# Designing a minibinder against a Limosilactobacillus integrase

Our target is a site-specific integrase from Limosilactobacillus.

Target sequence: DHPVKYMILTALLTGMRKSEIQALTWNDLDFLHSTININKSWDEIEKAFKPTKTLSSRRVIPVNRELLKMLASLKTNNSTMVFYSPEYDQVPTGNALNKALRLIMHQQAIAKQGFHFHSLRHVHVAYLLGKGVDVYAISKRLGHSNITITLKTYSYLIDEYKAQNDDLIVKKLQELI

Starting binder: MYSDMEIFALLLFGVLRDIKKESPDVDLSGMVSLLRENFGDDYPEFRDMIDEFERDDDDDDDD

This is the structural model for those sequences.
Amino acid sequence: DHPVKYMILTALLTGMRKSEIQALTWNDLDFLHSTININKSWDEIEKAFKPTKTLSSRRVIPVNRELLKMLASLKTNNSTMVFYSPEYDQVPTGNALNKALRLIMHQQAIAKQGFHFHSLRHVHVAYLLGKGVDVYAISKRLGHSNITITLKTYSYLIDEYKAQNDDLIVKKLQELI
Amino acid sequence: MYSDMEIFALLLFGVLRDIKKESPDVDLSGMVSLLRENFGDDYPEFRDMIDEFERDDDDDDDD
């Protein structure tokens, strides 16, 4: 199987960076507790693991059990790395990922300039914000060292949900009376 | 044209469809249940896509 589609799925459902996804090993996946341990990145030029750049980038995130079940189908690749491709004898490159993403976007009639693999992290955040997930929790999930990074990056999305928060505030204040 | 939430949903459906085409043996039933729970009532524009998955997952072609 070609793992590029599973890597796109992983990015959509986790918000992980490309190099973090490329670096995933089976030991990083906890099938019992449905978590991913994010602790390293992949250098596709050196074909080697690198530590994450900051301590905040090391994190354990909860994930869908269903995602992990689908990833388990890749175990036939006979590698310690989740997304190793036996056909190409490597983990897929950023170019391969962007090519696969462009094809899916074409199939789905999505025309958005500048949309690349990293953009999947942005739409992951849009989903979580739209479902009312707290921005601080999102900041930790993304591995941001400071919530200001998250607020600056996603200010446009956060403003969309302001009216919901204002209504909740008034409702809670009205409960005192 | 599409919001980021709509792009999320469209890409999720598209990648799952491609995975099923490339790996027909993959079990998508759990993921399809999650799609219905999260998009079925709130995003009726995606209901046909969810229904498509359920037909493809359960049906043999027209025999």
């Amino acid at each position: 199987d070609h793992p590029v589609k599973y890597m796109i799925l992983t990015a959509l459902l986790t918000g992980m960076r490309k190099s973090e996804i490329q670096a995933l090993t089976w030991n990083d996946l906890d099938f019992l507790h449905s978590t991913i341990n994010i602790n390293k990145s992949w250098d596709e030029i050196e074909k080697a693991f690198k530590p994450t750049k900051t301590l905040s980038s090391r994190r354990v995130i909860p994930v869908n059990r269903e995602l992990l079940k689908m990833l388990a189908s890749l175990k036939t690749n006979n590698s310690t790395m989740v997304f190793y491709s036996p056909e190409y004898d490597q983990v897929p490159t950023g170019n391969a990922l962007n090519k696969a993403l462009r094809l899916i976007m074409h199939q789905q009639a999505i025309a958005k300039q500048g949309f690349h693999f990293h953009s999947l992290r942005h739409v992951h955040v849009a989903y979580l914000l739209g479902k009312g997930v707290d921005v601080y929790a999102i900041s930790k999930r993304l591995g941001h060292s400071n919530i200001t990074i998250t607020l600056k990056t996603y200010s446009y999305l956060i403003d969309e949900y302001k009216a919901q928060n204002d209504d909740l505030i008034v409702k809670k204040l009205q409960e005192l009376i | 044209m599409y919001s980021d939430m709509e792009i999320f949903a469209l890409l999720l459906f598209g990648v799952l469809r491609d995975i099923k085409k490339e790996s027909p043996d993959v079990d998508l039933s759990g993921m399809v249940s999650l799609l219905r729970e999260n998009f079925g009532d709130d995003y009726p524009e995606f209901r046909d896509m969810i229904d498509e998955f359920e037909r493809d997952d359960d049906d043999d072609d027209d025999d």

Every structure and binding effect we discuss is computed, and none has been tested by experiment.

## Round 1

We begin with M5H+L16F+E22D, in the binder's first helix. M5 lies against target Y127 and G130, L16 meets target L9 and M70, and E22 forms a salt bridge with target K5.

Were the binder to take on these changes, the predicted result would be a loss of binding. F16 keeps its partners, but H5 loses G130, and D22 retains the salt bridge without the packing. The shorter side chains may cover too little surface.

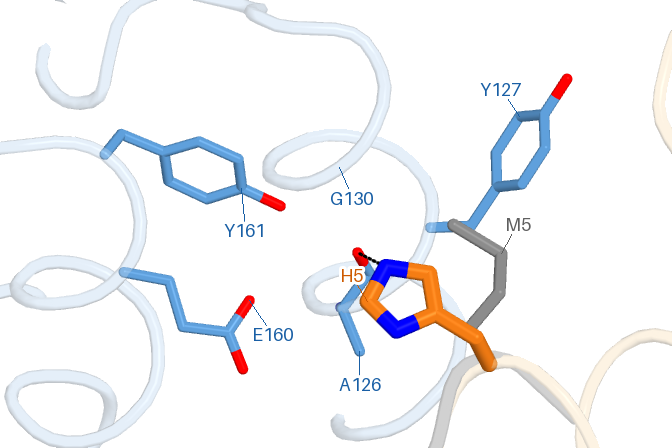
M5H near target A126, Y127 and G130, with the old side chain gray, the new one orange and target residues blue. Throughout, dashed lines are the polar contacts of just the one model drawn; a bond that most other predictions lack is treated as absent in the text.

## Round 2

Next comes Y2H+L11Y+I19V+L34Y. Binder L11 sits among target L12, L101, I110 and F115, and I19 spans target K5, Y6 and M70. Y2 touches target I110, and L34 target E66.

According to the prediction, this binder holds the target less well. Y11 reaches further and hydrogen-bonds to the target's L101 backbone, but V19 keeps only Y6. Burying a hydroxyl or shrinking position 19 may outweigh the added contacts.

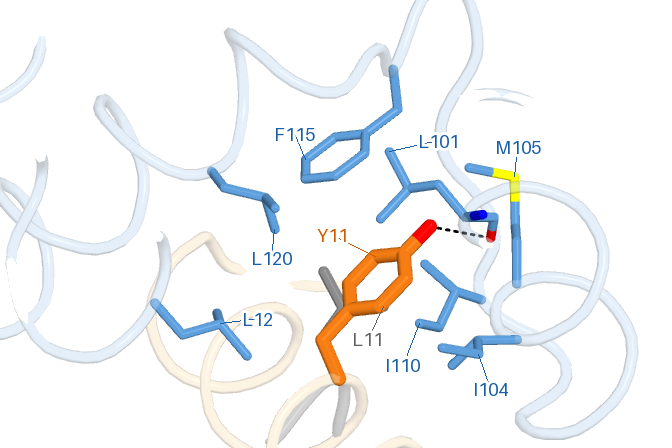
L11Y among target L12, L101, M105, I110 and F115.

## Round 3

Now consider D4E+M5Y+M31L+L34F. Binder D4 pairs with target K112, and M5 covers target Y127 and G130. In the second helix, M31 meets target L13, E66 and M70, and L34 also touches E66.

As a result of these changes, predicted affinity is gained, and this becomes the parent sequence for further changes. E4 trades the salt bridge for a hydrogen bond to target Y156, and Y5 keeps its partners. L31 adds target L9, while F34 turns to Y127. Fuller hydrophobic coverage may help, though no single change can take the credit.

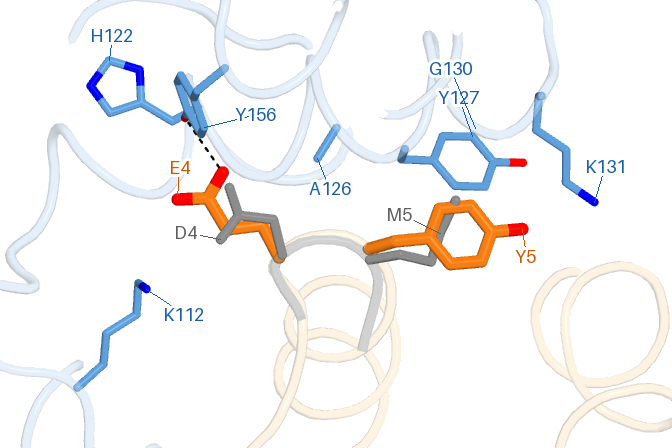
D4E+M5Y near target K112, Y127, G130 and Y156.

## Round 4

With L11H+E22H+F34M, we alter the leucine in the pocket around target L12 and F115, the salt bridge to target K5, and the ring against target Y127.

Were the binder to adopt them, we would expect a large loss of binding. H11 stays in the pocket, H22 has no stable partner, and M34 leaves Y127. A polar imidazole probably suits this oily pocket poorly.

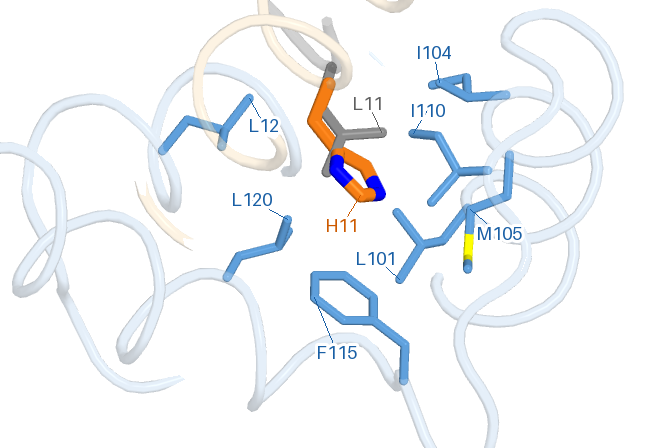
L11H among target L12, M105, I110 and F115.

## Round 5

We turn to Y5V+I19W+V26I+F34H. Binder Y5 and F34 both touch target Y127, while I19 and the loop residue V26 share target M70.

The prediction makes this binder far worse at holding the target. V5 shifts to target A126, and H34 only grazes Y127. I26 keeps M70, and W19 exchanges target K5 for L9. Uncovering Y127 may be costly, and the bulky tryptophan may disturb nearby binder V15, which loses contacts.

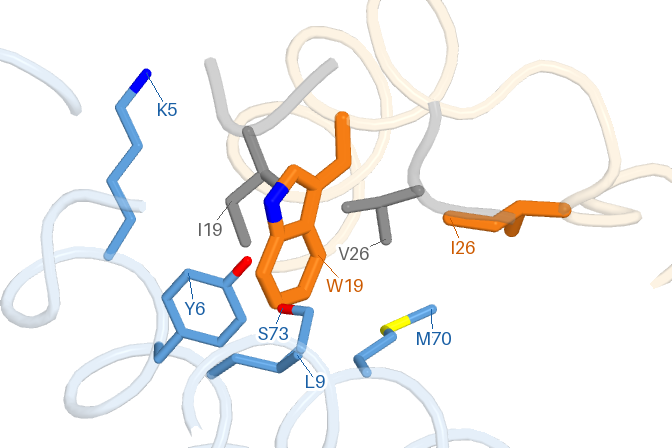
I19W+V26I near target K5, Y6, L9 and M70.

## Round 6

What about L10Y+V15W+D18T? Binder L10 contacts target Q108 and I110, V15 nestles among target K5, I8, L9 and I104, and D18 also leans on K5.

As a result, much of the modeled affinity is lost. Y10 and T18 make only glancing contact, and W15 loses L9. Tryptophan may be too large for the valine's niche, propping the helix away from the target.

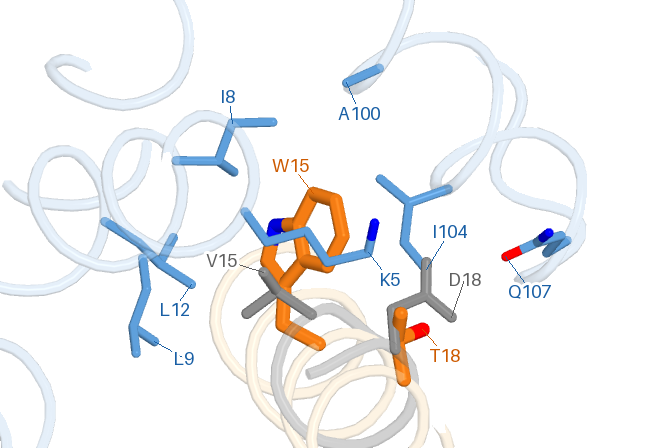
V15W+D18T near target K5, I8, L9 and I104.

## Round 7

Here we have E22L+V26L+L31K+F39Y. Binder L31 rests on target L9, L13, E66 and M70. E22, V26 and F39 meet target K5, M70 and Y127, respectively.

With these changes, binding would be expected to fall sharply. K31 has no lasting contact, Y39 hardly reaches Y127, and L22 trades the salt bridge for contact with target H2. L26 keeps M70. Putting a charge on a largely hydrophobic patch is one likely cause.

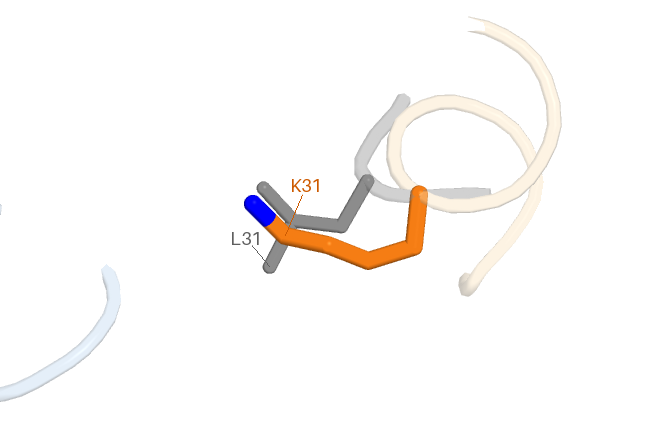
L31K, with the old binder laid onto the new pose and no target residue close enough to draw.

## Round 8

Now take L12V+G14E+D18N. Binder L12 only brushes target L9, L12 and L13, G14 scarcely reaches target I104 and Q108, and D18 touches target K5.

According to the prediction, the binder now holds the target better, and this becomes the parent sequence. V12 settles against target L12. E14 lies along target I104, Q107 and Q108, hydrogen-bonding to Q108, while N18 hydrogen-bonds to Q107. Engaging these glutamines plausibly helps, even though binder L10 and R17 lose their hydrogen bonds to Q108.

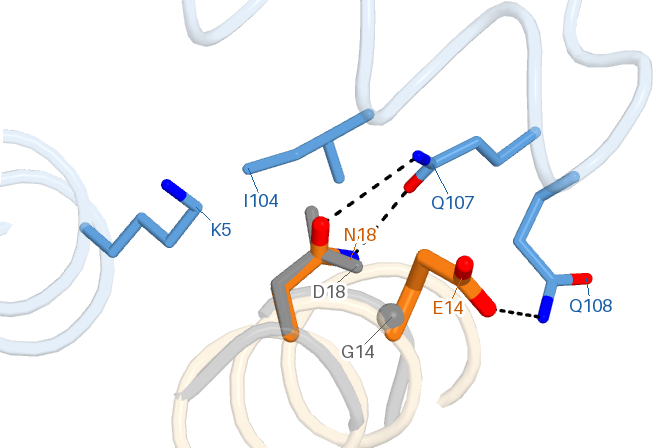
G14E+D18N near target K5, I104, Q107 and Q108.

## Round 9

Next is F8Y+S23N+D59E. Binder F8 sits among target L12, L13, V123 and Y127, S23 hydrogen-bonds to target H2, and D59 has no regular partner.

As a result of the changes, computed affinity is lost. Y8 bonds to the target's L12 backbone but loses L13, N23 drops the bond to H2, and E59 remains unengaged. The new hydrogen bond may not repay the cost of taking a hydroxyl out of water.

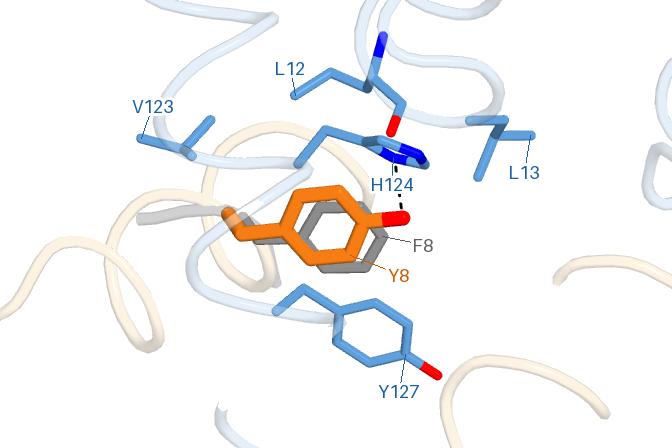
F8Y among target L12, L13, V123, H124 and Y127.

## Round 10

Consider E4P+Y5E+E14G+D48E. Binder E4 and E14 hydrogen-bond to target Y156 and Q108, respectively. Y5 covers target Y127 and G130, and D48 has no stable contact.

Were the binder to take these on, the modeled result would be weaker binding. P4 touches only target A126, while E5 and G14 merely skim the surface. Binder L10 and R17 regain their bonds to Q108, apparently without making up the difference.

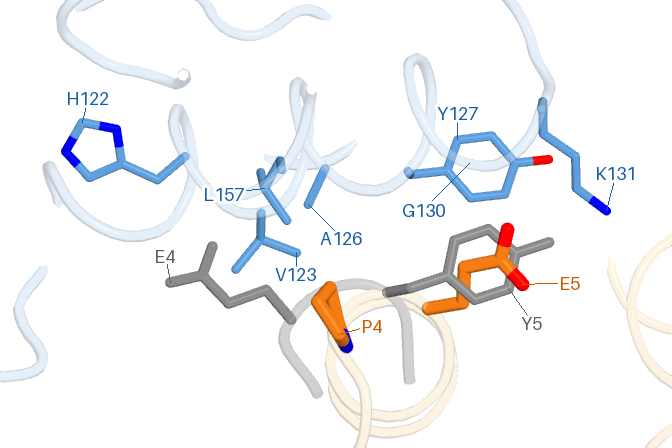
E4P+Y5E near target V123, A126, Y127 and G130.

## Round 11

We move to E4D+Y5A+L10I+G30E. Binder E4 meets target K112, V123 and Y156, and Y5 covers target Y127. L10 touches target Q108 and I110, and G30 grazes target E66.

The prediction has this binder holding the target far less well. D4 pairs with K112 and keeps the Y156 bond, and I10 keeps its partners, but A5 hardly reaches Y127. E30 pairs with target R65 while approaching the negative E66. The missing ring and charge repulsion may both contribute.

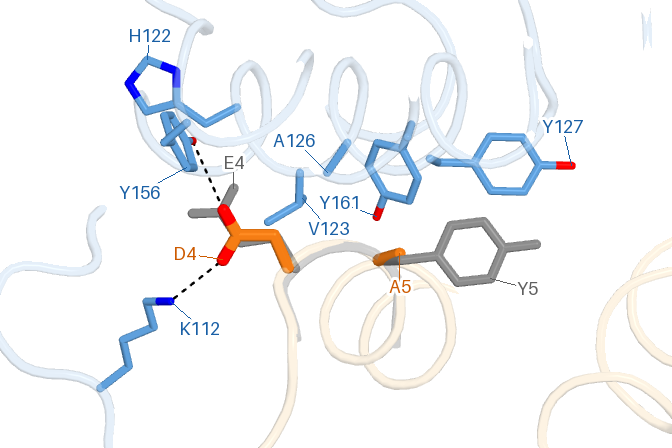
E4D+Y5A near target K112, V123, Y127 and Y156.

## Round 12

In F13P+L31V+F39R, the outgoing F13 just brushes target Q108, L31 covers target L9, L13, E66 and M70, and F39 meets target Y127.

As a result, predicted affinity drops steeply. V31 no longer reaches either leucine, and neither P13 nor R39 holds a contact. Valine seems too short here, and a mid-helix proline may also distort the binder.

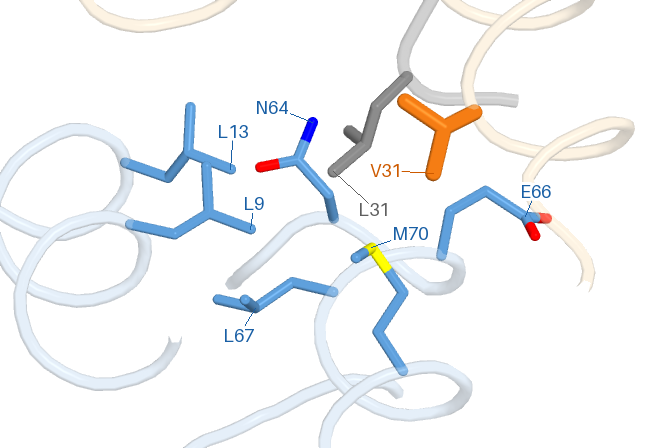
L31V near target L9, L13, E66 and M70.

## Round 13

Now we try E14F+I19L+L31Q. Binder E14 bonds to target Q108, while I19 and L31 share target M70, with L31 also reaching target L9 and L13.

Adopting these changes would bring a large predicted loss of binding. F14 touches Q108 without the hydrogen bond, L19 loses M70, and Q31 loses both leucines. The polarity looks mismatched, with a nonpolar ring beside glutamine and an amide at the hydrophobic patch.

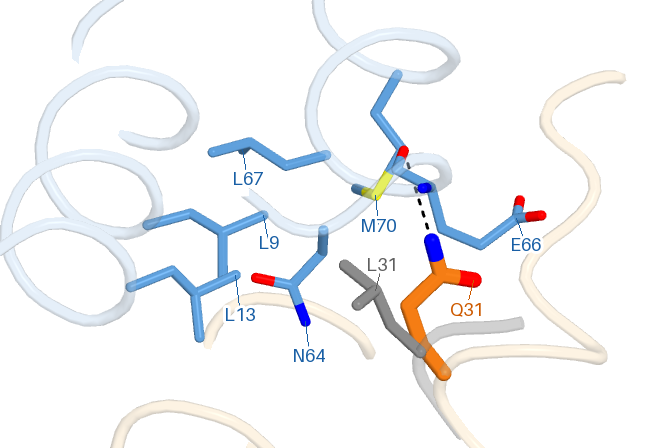
L31Q near target L9, L13, E66 and M70.

## Round 14

Take Y2Q+E4A+F13S. Binder Y2 rests on target I110, E4 contacts target K112, V123 and Y156, and F13 lightly touches target Q108.

According to the model, the binder's hold becomes much weaker. None of the new side chains makes firm contact, and binder I7 loses I110 and V123. The larger residues may help seat this end of the helix.

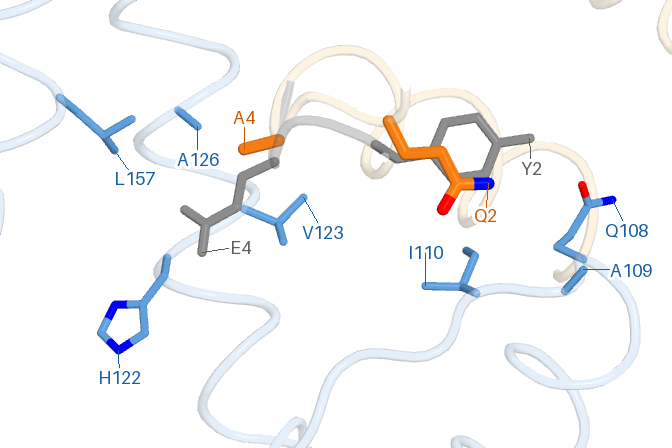
Y2Q+E4A near target Q108, I110, V123 and A126.

## Round 15

Next we have E14A+L28A+F39Q. Binder E14 lies along target I104, Q107 and Q108, L28 touches target M70, and F39 meets target Y127.

Through these changes, modeled affinity is lost. A14 keeps only Q108, without the hydrogen bond, and A28 scarcely reaches M70, though Q39 still meets Y127. The alanines probably leave useful surface uncovered.

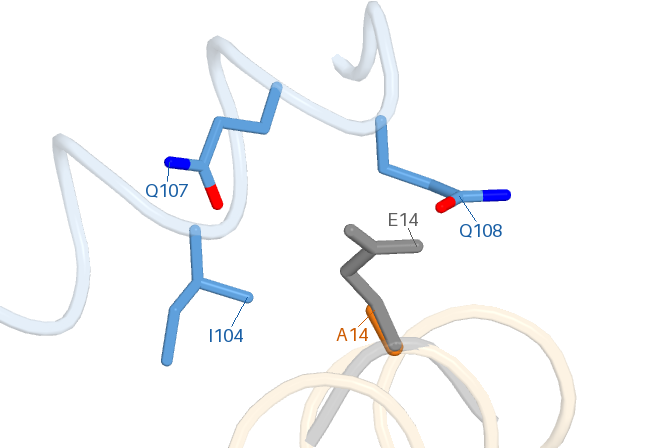
E14A beside target I104, Q107 and Q108.

## Round 16

What happens with E4W+I7Y+E14M+S23Q? Binder I7 sits against target I110, F115 and V123. E4, E14 and S23 hydrogen-bond to target Y156, Q108 and H2, respectively.

Were the binder changed this way, we would expect weaker binding. W4 spreads over a broad patch, Y7 bonds to the I110 backbone, and Q23 bonds to target H2 and Y6. Yet Y7 leaves F115 and V123, and both glutamates' hydrogen bonds disappear, which may matter more than the added contact.

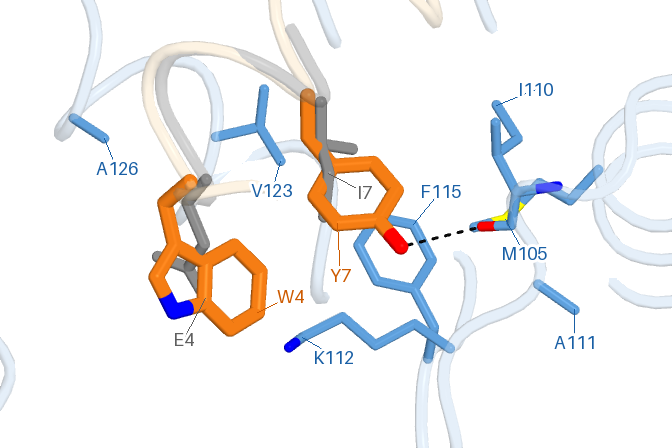
E4W+I7Y near target I110, K112, F115 and V123.

## Round 17

We come to E22T+L31A+F34I+F39M. Binder E22 pairs with target K5, L31 covers the patch around target L13 and M70, and both phenylalanines meet target Y127.

By the prediction, this binder is far worse at holding the target. T22 hydrogen-bonds to K5 and M39 keeps Y127, but I34 moves to target E66 and A31 nearly loses contact. The second helix probably has too little hydrophobic bulk left to seat well.

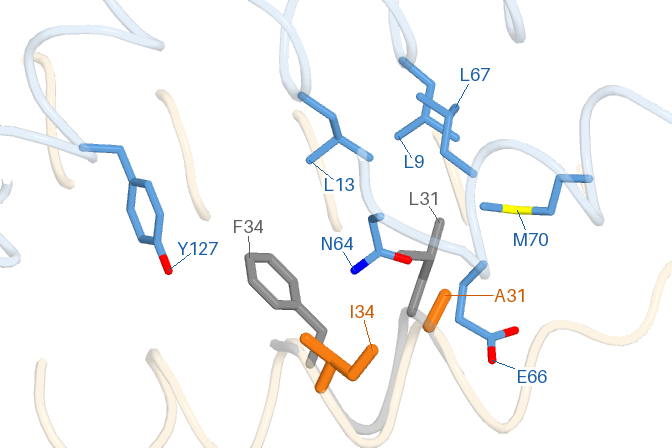
L31A+F34I near target L13, E66, M70 and Y127.

## Round 18

Consider E14A+N18D+G30E+L31M. Binder E14 and N18 bond to target Q108 and Q107, G30 grazes target E66, and L31 reaches target L9, L13, E66 and M70.

As a result, a great deal of predicted affinity is lost. Both hydrogen bonds go, and M31 misses L9 and M70. D18 pairs with target K5, and E30 with target R65 and K69, though close to the like charge of E66. The new salt bridges apparently cannot offset these costs.

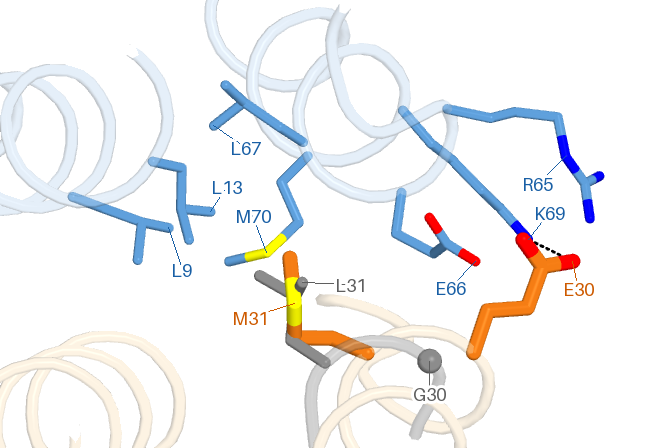
G30E+L31M near target L13, R65, E66, K69 and M70.

## What this target wants

The best predicted binder is the parent sequence from round 8, carrying D4E+M5Y+L12V+G14E+D18N+M31L+L34F.

Final binder: MYSEYEIFALLVFEVLRNIKKESPDVDLSGLVSFLRENFGDDYPEFRDMIDEFERDDDDDDDD

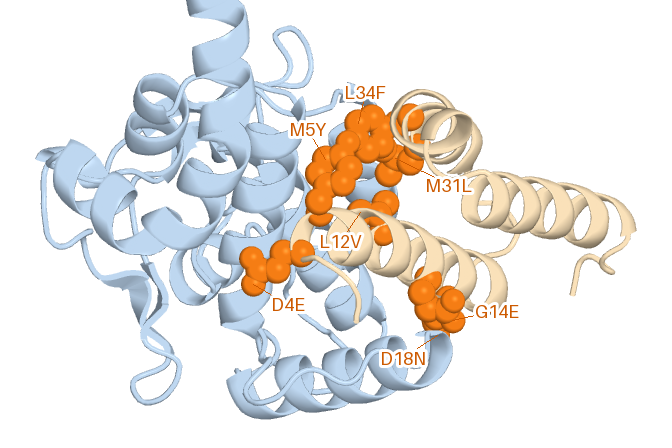
The final complex, with the target pale blue, the binder pale orange and side chains that differ from the start as orange spheres.

Because the changes always come in groups, our lessons about single positions are inferences. The predictions favor a nonpolar face on the binder's first helix, made of I7, F8, L11, V15, L16 and I19. On the second helix, they favor leucine at 31, against target L9, L13 and M70, and every round that replaces it fares far worse. They also favor aromatic rings at binder positions 5, 34 and 39, around target Y127.

At the edges, they favor polar side chains that reach a partner: binder E4 to target Y156, E14 to target Q108, N18 to target Q107, and E22 to target K5.

They disfavor polar or charged groups in the hydrophobic core, tryptophan at binder positions 15 and 19, proline in the first helix, glutamate at 30, and trimming interface residues to alanine. An extra hydrogen bond or salt bridge is not expected to help if the surrounding fit suffers.